# Tuning a minibinder against an archaeal peptidyl-tRNA hydrolase

The target is an archaeal peptidyl-tRNA hydrolase: MQQETEKSYKQCIVIRADLKLTKGKAAVQAAHASILSYELAPIEDRERWKQQGQKKVVLKVYSLEELKKLRDAAEKLGLPCAIVEDAGLTEVPPGTVTALGIGPASAEEIDKVTGHLKLL

The starting binder has 65 residues: GSSLSARERRVAEHLAEILRRYGHLLSEDSQERIAVMYLRRNGFSRRRAIREARRILRELRRAAQ

Structure prediction before any mutation:
Amino acid sequence: MQQETEKSYKQCIVIRADLKLTKGKAAVQAAHASILSYELAPIEDRERWKQQGQKKVVLKVYSLEELKKLRDAAEKLGLPCAIVEDAGLTEVPPGTVTALGIGPASAEEIDKVTGHLKLL
Amino acid sequence: GSSLSARERRVAEHLAEILRRYGHLLSEDSQERIAVMYLRRNGFSRRRAIREARRILRELRRAAQ
Repeated sequence: MQQETEKSYKQCIVIRADLKLTKGKAAVQAAHASILSYELAPIEDRERWKQQGQKKVVLKVYSLEELKKLRDAAEKLGLPCAIVEDAGLTEVPPGTVTALGIGPASAEEIDKVTGHLKLL
Repeated sequence: GSSLSARERRVAEHLAEILRRYGHLLSEDSQERIAVMYLRRNGFSRRRAIREARRILRELRRAAQ
């Protein structure tokens, strides 16, 4: 019973693929988004996510507008989320929005926001 | 403000620490959005959350000068 009804937890990170960041730079932006979004999540959700193995899924969009729509949708659902900017990458101007972190939170709730997106 | 409960003060202090640590990754608009959302999730009404978020951000900007 409890195993079948217990919600799975995950974190989604959405990267702007239109920026064509190198693999290493994209990984760094994902790491920034992951930590910041984690800090914004309720402690109960953080602990459940960690207990379950800290599942992360990295997804992509192709514009700032798409990223902002996802942020707005996550906010409407009360999900922890944050948009991050590049602080010092050389291939984009400083202040460029690069990533969005969402969660950790239940996978069911996160899927309402990101379930249609492709993997990076 | 002087009207924060002890719990509310701890919430505000934790938010300030998050913004201090991660602000270099965030525009000013994003900092305010995050601050308001965090405070609302932690029991502040919409108006109180906006007021407190702006107070925290003003203090962080002053301290960074």

The target site combines hydrophobic helix residues (Ile35, Leu36, Leu40), a strand from Cys81 to Glu85, a loop around Pro80 and a charged patch (Arg71, Asp72, Glu75). The binder meets it with its first two helices and the loop between them.

Every structure here is predicted, and every binding outcome is inferred from those models, with nothing measured. Each mutant of the binder is built on the best design so far, called the reference, and compared with it.

## Leucine 25 to lysine, arginine 33 to asparagine

What happens when one helix gains a positive charge and the other loses one? Computed binding drops sharply. In the reference, Leu25 rests against target His32 and Val84 and shares a backbone hydrogen bond with Glu85, while the binder's Arg33 forms salt bridges to target Asp72 and Glu75. Both sets of contacts may suffer, but the mutant cannot be placed reliably.

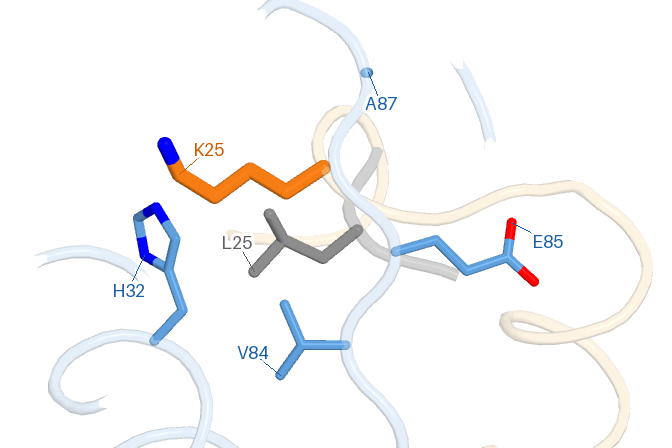
Leucine 25 to lysine, with the old side chain gray, the new one orange, and target His32, Val84 and Glu85 blue. These views use one predicted model apiece and draw its polar contacts as dashes; the text follows the consensus of the predictions, so the two can differ.

## Serine 27 to glutamate, arginine 33 to glutamate

How do two acidic side chains fare? They are expected to hurt badly. The binding pose is uncertain, but repulsion is plausible: the loop's Ser27 bonds through its backbone to target Glu85, and the binder's Arg33 also faces acidic residues.

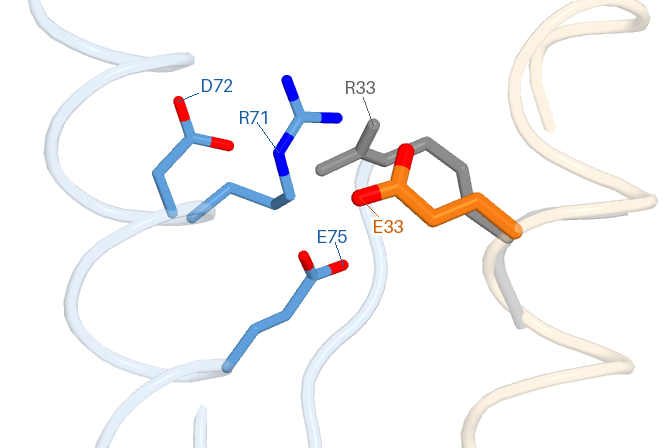
Arginine 33 to glutamate, overlaid on the reference pose beside target Arg71, Asp72 and Glu75.

## Histidine 24 to tyrosine, leucine 26 to methionine

What do a larger ring and a more flexible chain do? Computed binding goes up, and this mutant becomes the reference. Met26 keeps leucine's contact with target Leu36, while Tyr24 only grazes target His32. The binder's Ser27 adds a hydrogen bond to target Glu85, and its Arg33 and Met37 settle against target Glu75. The gain may reflect this subtle reseating, caused by either mutation.

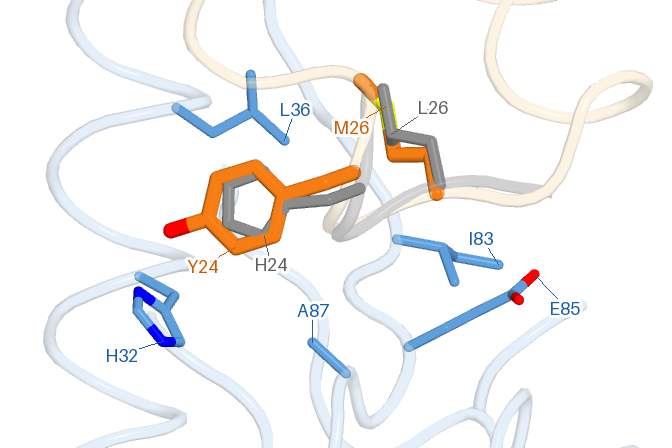
Histidine 24 to tyrosine and leucine 26 to methionine, near target His32, Leu36 and Ala87.

## Leucine 25 to arginine, arginine 41 to asparagine

Does it matter which helix carries an arginine? This mutant comes out far behind in the prediction. Arg25 still touches target His32 but loses Val84 and the backbone bond to Glu85. On the second helix, Asn41 bonds to the target backbone at Gly78 instead of Leu40, perhaps a poorer anchor.

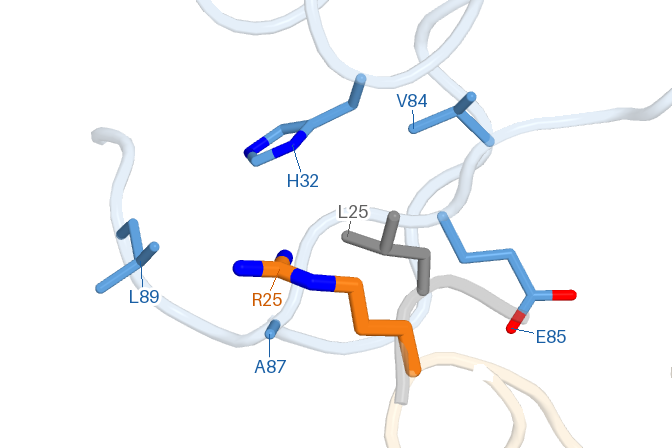
Leucine 25 to arginine, near target His32, Val84 and Glu85.

## Isoleucine 18 to asparagine, leucine 25 to glutamine

What if the first helix turns more polar? Computed binding falls steeply, and no dependable pose emerges. The reference's Ile18 lies against target Glu39 and Leu40, so amides here and at position 25 probably sacrifice hydrophobic packing.

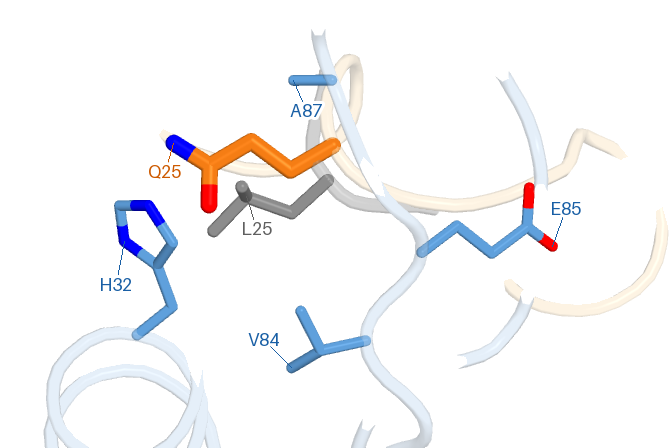
Leucine 25 to glutamine, overlaid on the reference pose beside target His32, Val84 and Glu85.

## Leucine 25 to tyrosine, arginine 33 to glutamine

How about an aromatic ring and a neutral amide? The pair is expected to hurt greatly. Tyrosine may fit poorly by target His32 and Val84, and glutamine cannot form arginine's salt bridges, though the model is too uncertain to confirm either cause.

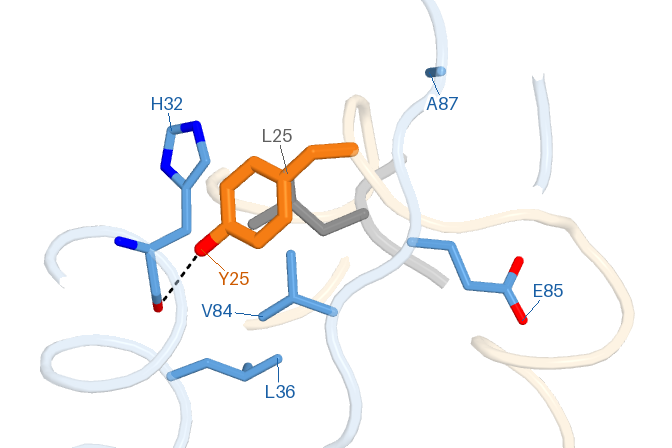
Leucine 25 to tyrosine, near target His32, Leu36 and Val84.

## Serine 30 to threonine, isoleucine 34 to alanine

What if one second-helix residue grows while another shrinks? The mutant comes out ahead in the prediction, and both mutations are kept. Ser30 only brushes target Glu85, whereas Thr30 hydrogen-bonds to it and packs against both it and target Ile83. That may outweigh Ala34 giving up isoleucine's contacts with target Leu40 and Ala82, or the smaller residue may itself ease the fit.

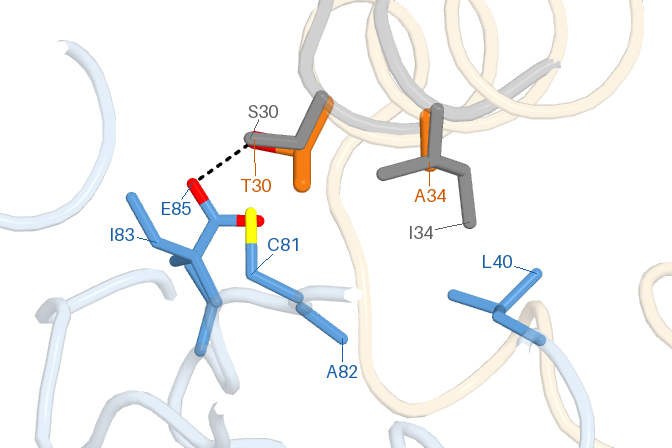
Serine 30 to threonine and isoleucine 34 to alanine, near target Leu40, Ala82, Ile83 and Glu85.

## Methionine 26 to asparagine, threonine 30 to phenylalanine

Does a polar loop residue go with a bulky neighbor? Computed binding goes far down, leaving the placement unresolved. Asparagine is probably a poor partner for target Leu36, while phenylalanine lacks the hydroxyl for a bond to target Glu85 and may crowd the strand.

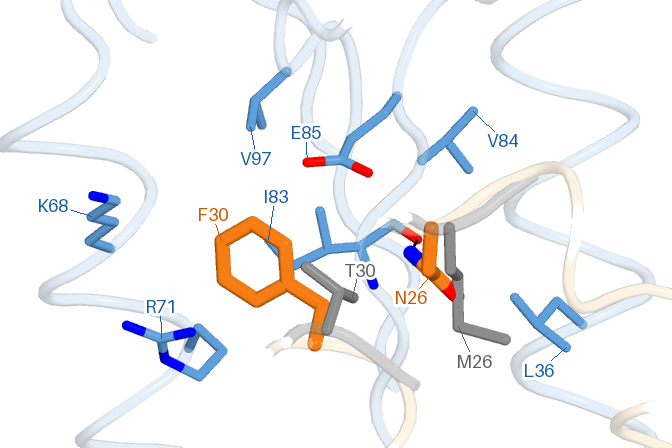
Methionine 26 to asparagine and threonine 30 to phenylalanine, near target Leu36, Ile83 and Glu85.

## Leucine 25 to valine, arginine 41 to lysine

What comes of two conservative swaps? They trail far behind in the prediction, without a trustworthy pose. The reference's Arg41 bonds to the backbone of target Leu40 and lies along the target loop from Gly78 to Pro80. Lysine keeps the charge but lacks the flat guanidinium group, and valine may be too short to reach target His32.

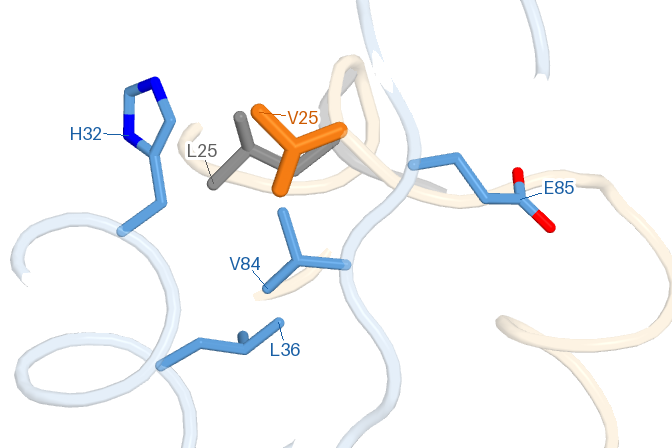
Leucine 25 to valine, near target His32, Val84 and Glu85.

## Methionine 37 to tyrosine, arginine 41 to tryptophan

Do aromatics suit the second helix? Here they lower computed binding a great deal. Tyr37 preserves methionine's contact with target Glu75. Trp41 touches target Pro42 and Gly78 but loses the hydrogen bond to Leu40, which seems the likelier cost.

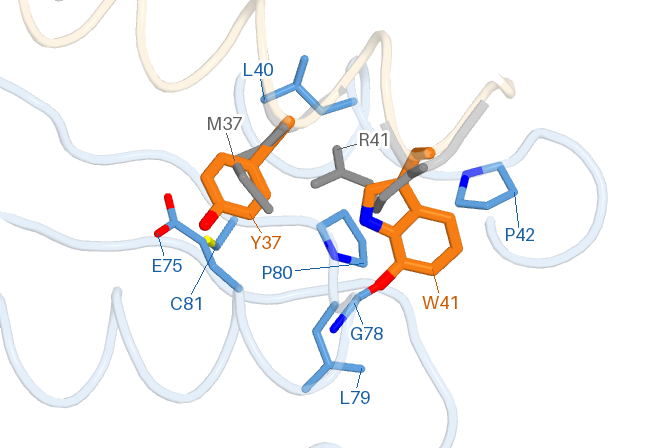
Methionine 37 to tyrosine and arginine 41 to tryptophan, near target Leu40, Pro42, Glu75 and Gly78.

## Serine 27 to proline, tyrosine 38 to phenylalanine

What follows from removing two hydroxyls? The prediction is much worse. Phe38 still meets target Leu40, as tyrosine does. Pro27 packs against the target strand but, lacking both an amide hydrogen and a hydroxyl, loses serine's bonds to target Glu85. The binder's Thr30 also loses its Ile83 contact and Glu85 bond on that strand, suggesting that the disturbance spreads.

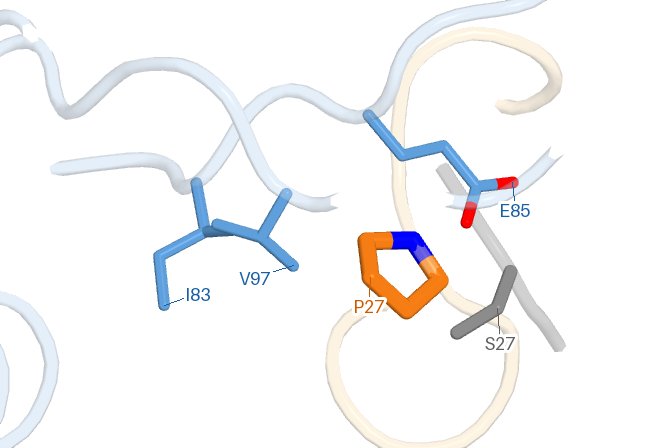
Serine 27 to proline, near target Ile83, Glu85 and Val97.

## Methionine 37 to glycine, isoleucine 56 to valine

And if two side chains are trimmed? This is expected to help, and the mutant becomes the reference. Gly37 gives up target Glu75, and position 56, on the third helix, has no steady target contact before or after.

Elsewhere, the binder's Tyr24, Ala34 and Arg41 gain contacts with target Ala87, Leu40 and Pro42, respectively. Its Ile18 loses target Leu40, and its Ser27 loses its bonds to target Glu85. This mixed exchange does not clearly explain the gain.

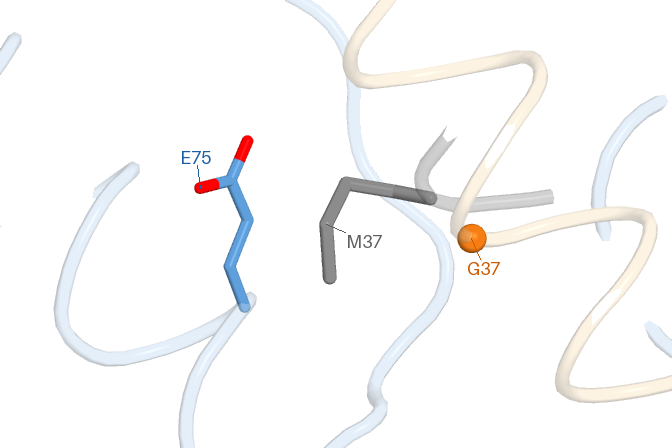
Methionine 37 to glycine, beside target Glu75.

## Tyrosine 24 to phenylalanine, arginine 41 to glutamate

How does a plainer ring fare alongside a charge reversal? Computed binding plunges. Phe24 retains the contact with target Ala87, but Glu41 cannot donate arginine's hydrogen bonds to the target backbone at Leu40 and Leu79. The binder's Leu25 also slips off target Val84. Regained contacts at binder Ile18 and Ser27 apparently cannot compensate.

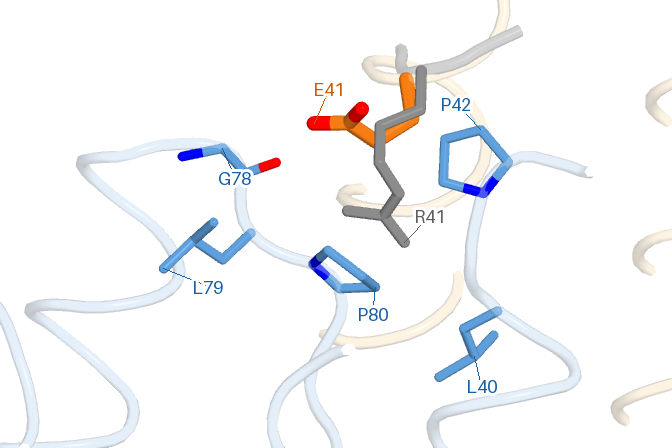
Arginine 41 to glutamate, near target Leu40, Pro42, Leu79 and Pro80.

## Isoleucine 18 to glutamine, tyrosine 38 to glutamine

What does a glutamine on each contacting helix do? The mutant lands far behind in the prediction, with no reliable docking. In the reference, Ile18 leans on target Glu39 and Tyr38 on target Leu40, and flexible amides probably cover that surface less well.

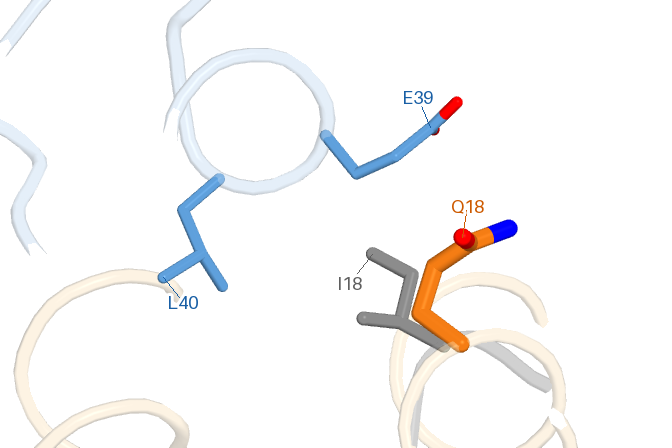
Isoleucine 18 to glutamine, near target Glu39 and Leu40.

## Methionine 26 to leucine, threonine 30 to serine

What if two starting residues return? Computed binding goes down. Leu26 still contacts target Leu36, but Ser30 only skims target Ile83. Threonine's methyl group may therefore matter, although the paired mutation prevents a firm verdict.

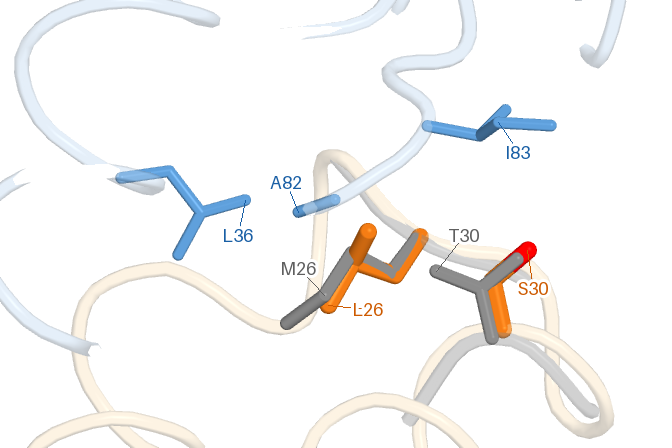
Methionine 26 to leucine and threonine 30 to serine, near target Leu36, Ala82 and Ile83.

## Leucine 25 to proline, serine 27 to alanine

How do proline and alanine work where helix meets loop? They are expected to hurt severely, and the pose is doubtful. Ser27 hardly contacts the target in this reference, so suspicion falls on proline, which removes leucine's side chain and may distort the backbone that bonds to target Glu85.

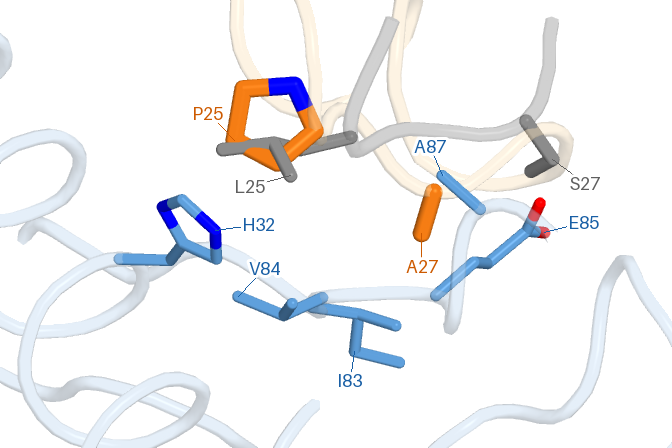
Leucine 25 to proline and serine 27 to alanine, near target His32, Val84 and Glu85.

## Serine 27 to glutamate, arginine 41 to lysine

What about adding an acid and exchanging one base for another? Computed binding falls a long way. With no credible pose, the causes are tentative: Glu27 may repel target Glu85, and Lys41 may not bridge target Leu40 and Leu79 as arginine does.

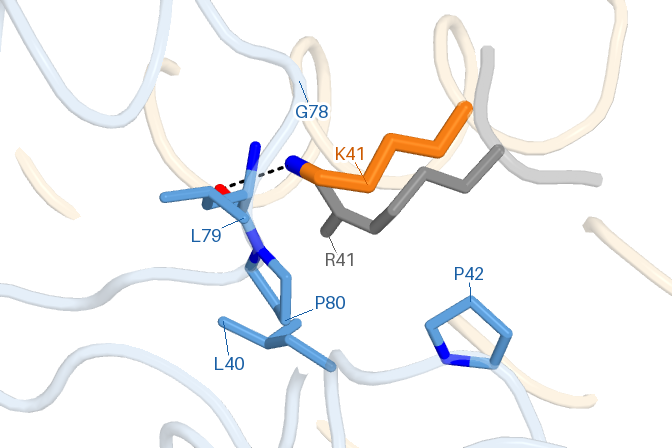
Arginine 41 to lysine, near target Leu40, Leu79 and Pro80.

## Methionine 26 to valine, threonine 30 to methionine

Can a long side chain and a short, branched one trade places? The prediction puts this mutant far behind. Packing against target Leu36 and Ile83 fades to glancing contacts. The binder's Leu25, Ala34 and Arg41 lose some packing too, suggesting a poorer overall fit despite gains at its Ile18 and Ser27.

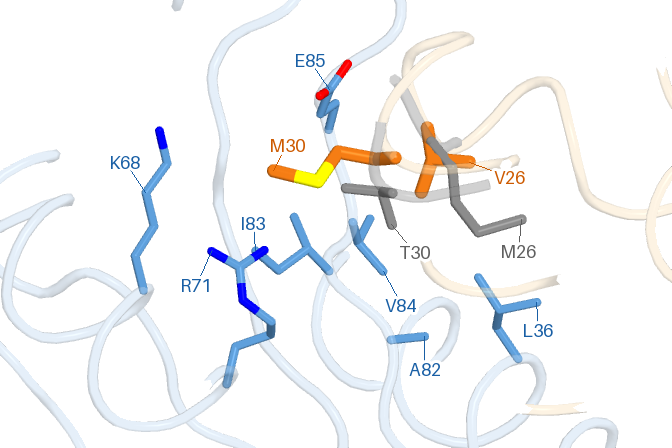
Methionine 26 to valine and threonine 30 to methionine, near target Leu36, Ile83 and Glu85.

## The best design and what the target wants

The best design overall is the mutant that adds methionine 37 to glycine and isoleucine 56 to valine: GSSLSARERRVAEHLAEILRRYGYLMSEDTQERAAVGYLRRNGFSRRRAIREARRVLRELRRAAQ

It also carries Tyr24, Met26, Thr30 and Ala34. Its interface is confidently modelled, and its computed binding is far better than the starting binder's.

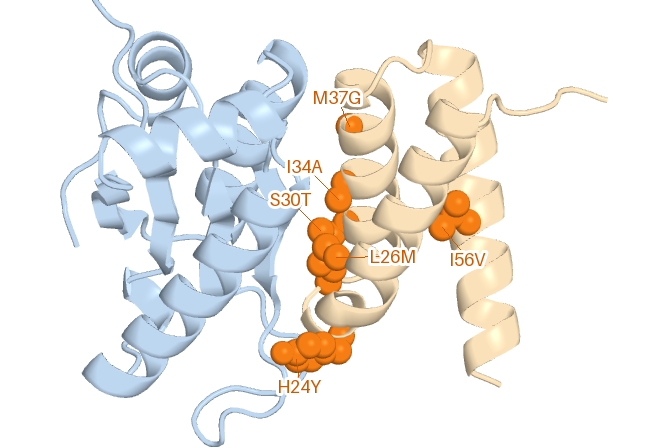
The final complex, with the target pale blue, the binder pale orange and side chains that differ from the start as orange spheres.

Mutations come in pairs throughout, so each position's role is an inference. The predictions most consistently favor leucine at binder position 25, against target His32 and Val84 with a backbone bond to Glu85, and arginine at binder position 41, bonding to the target backbone at Leu40 and Leu79. Every mutant replacing either falls far behind, even with similar chemistry.

They also favor Arg33 facing target Asp72 and Glu75, a compact threonine at position 30 against target Ile83, and hydrophobic or aromatic residues (Ile18, Tyr22, Met26, Tyr38) covering the target helix from Ile35 to Leu40. Small residues suffice at binder positions 34 and 37. The predictions argue against amides in the hydrophobic contacts, bulk at position 30, proline at 25 or 27, and glutamate at 27, 33 or 41.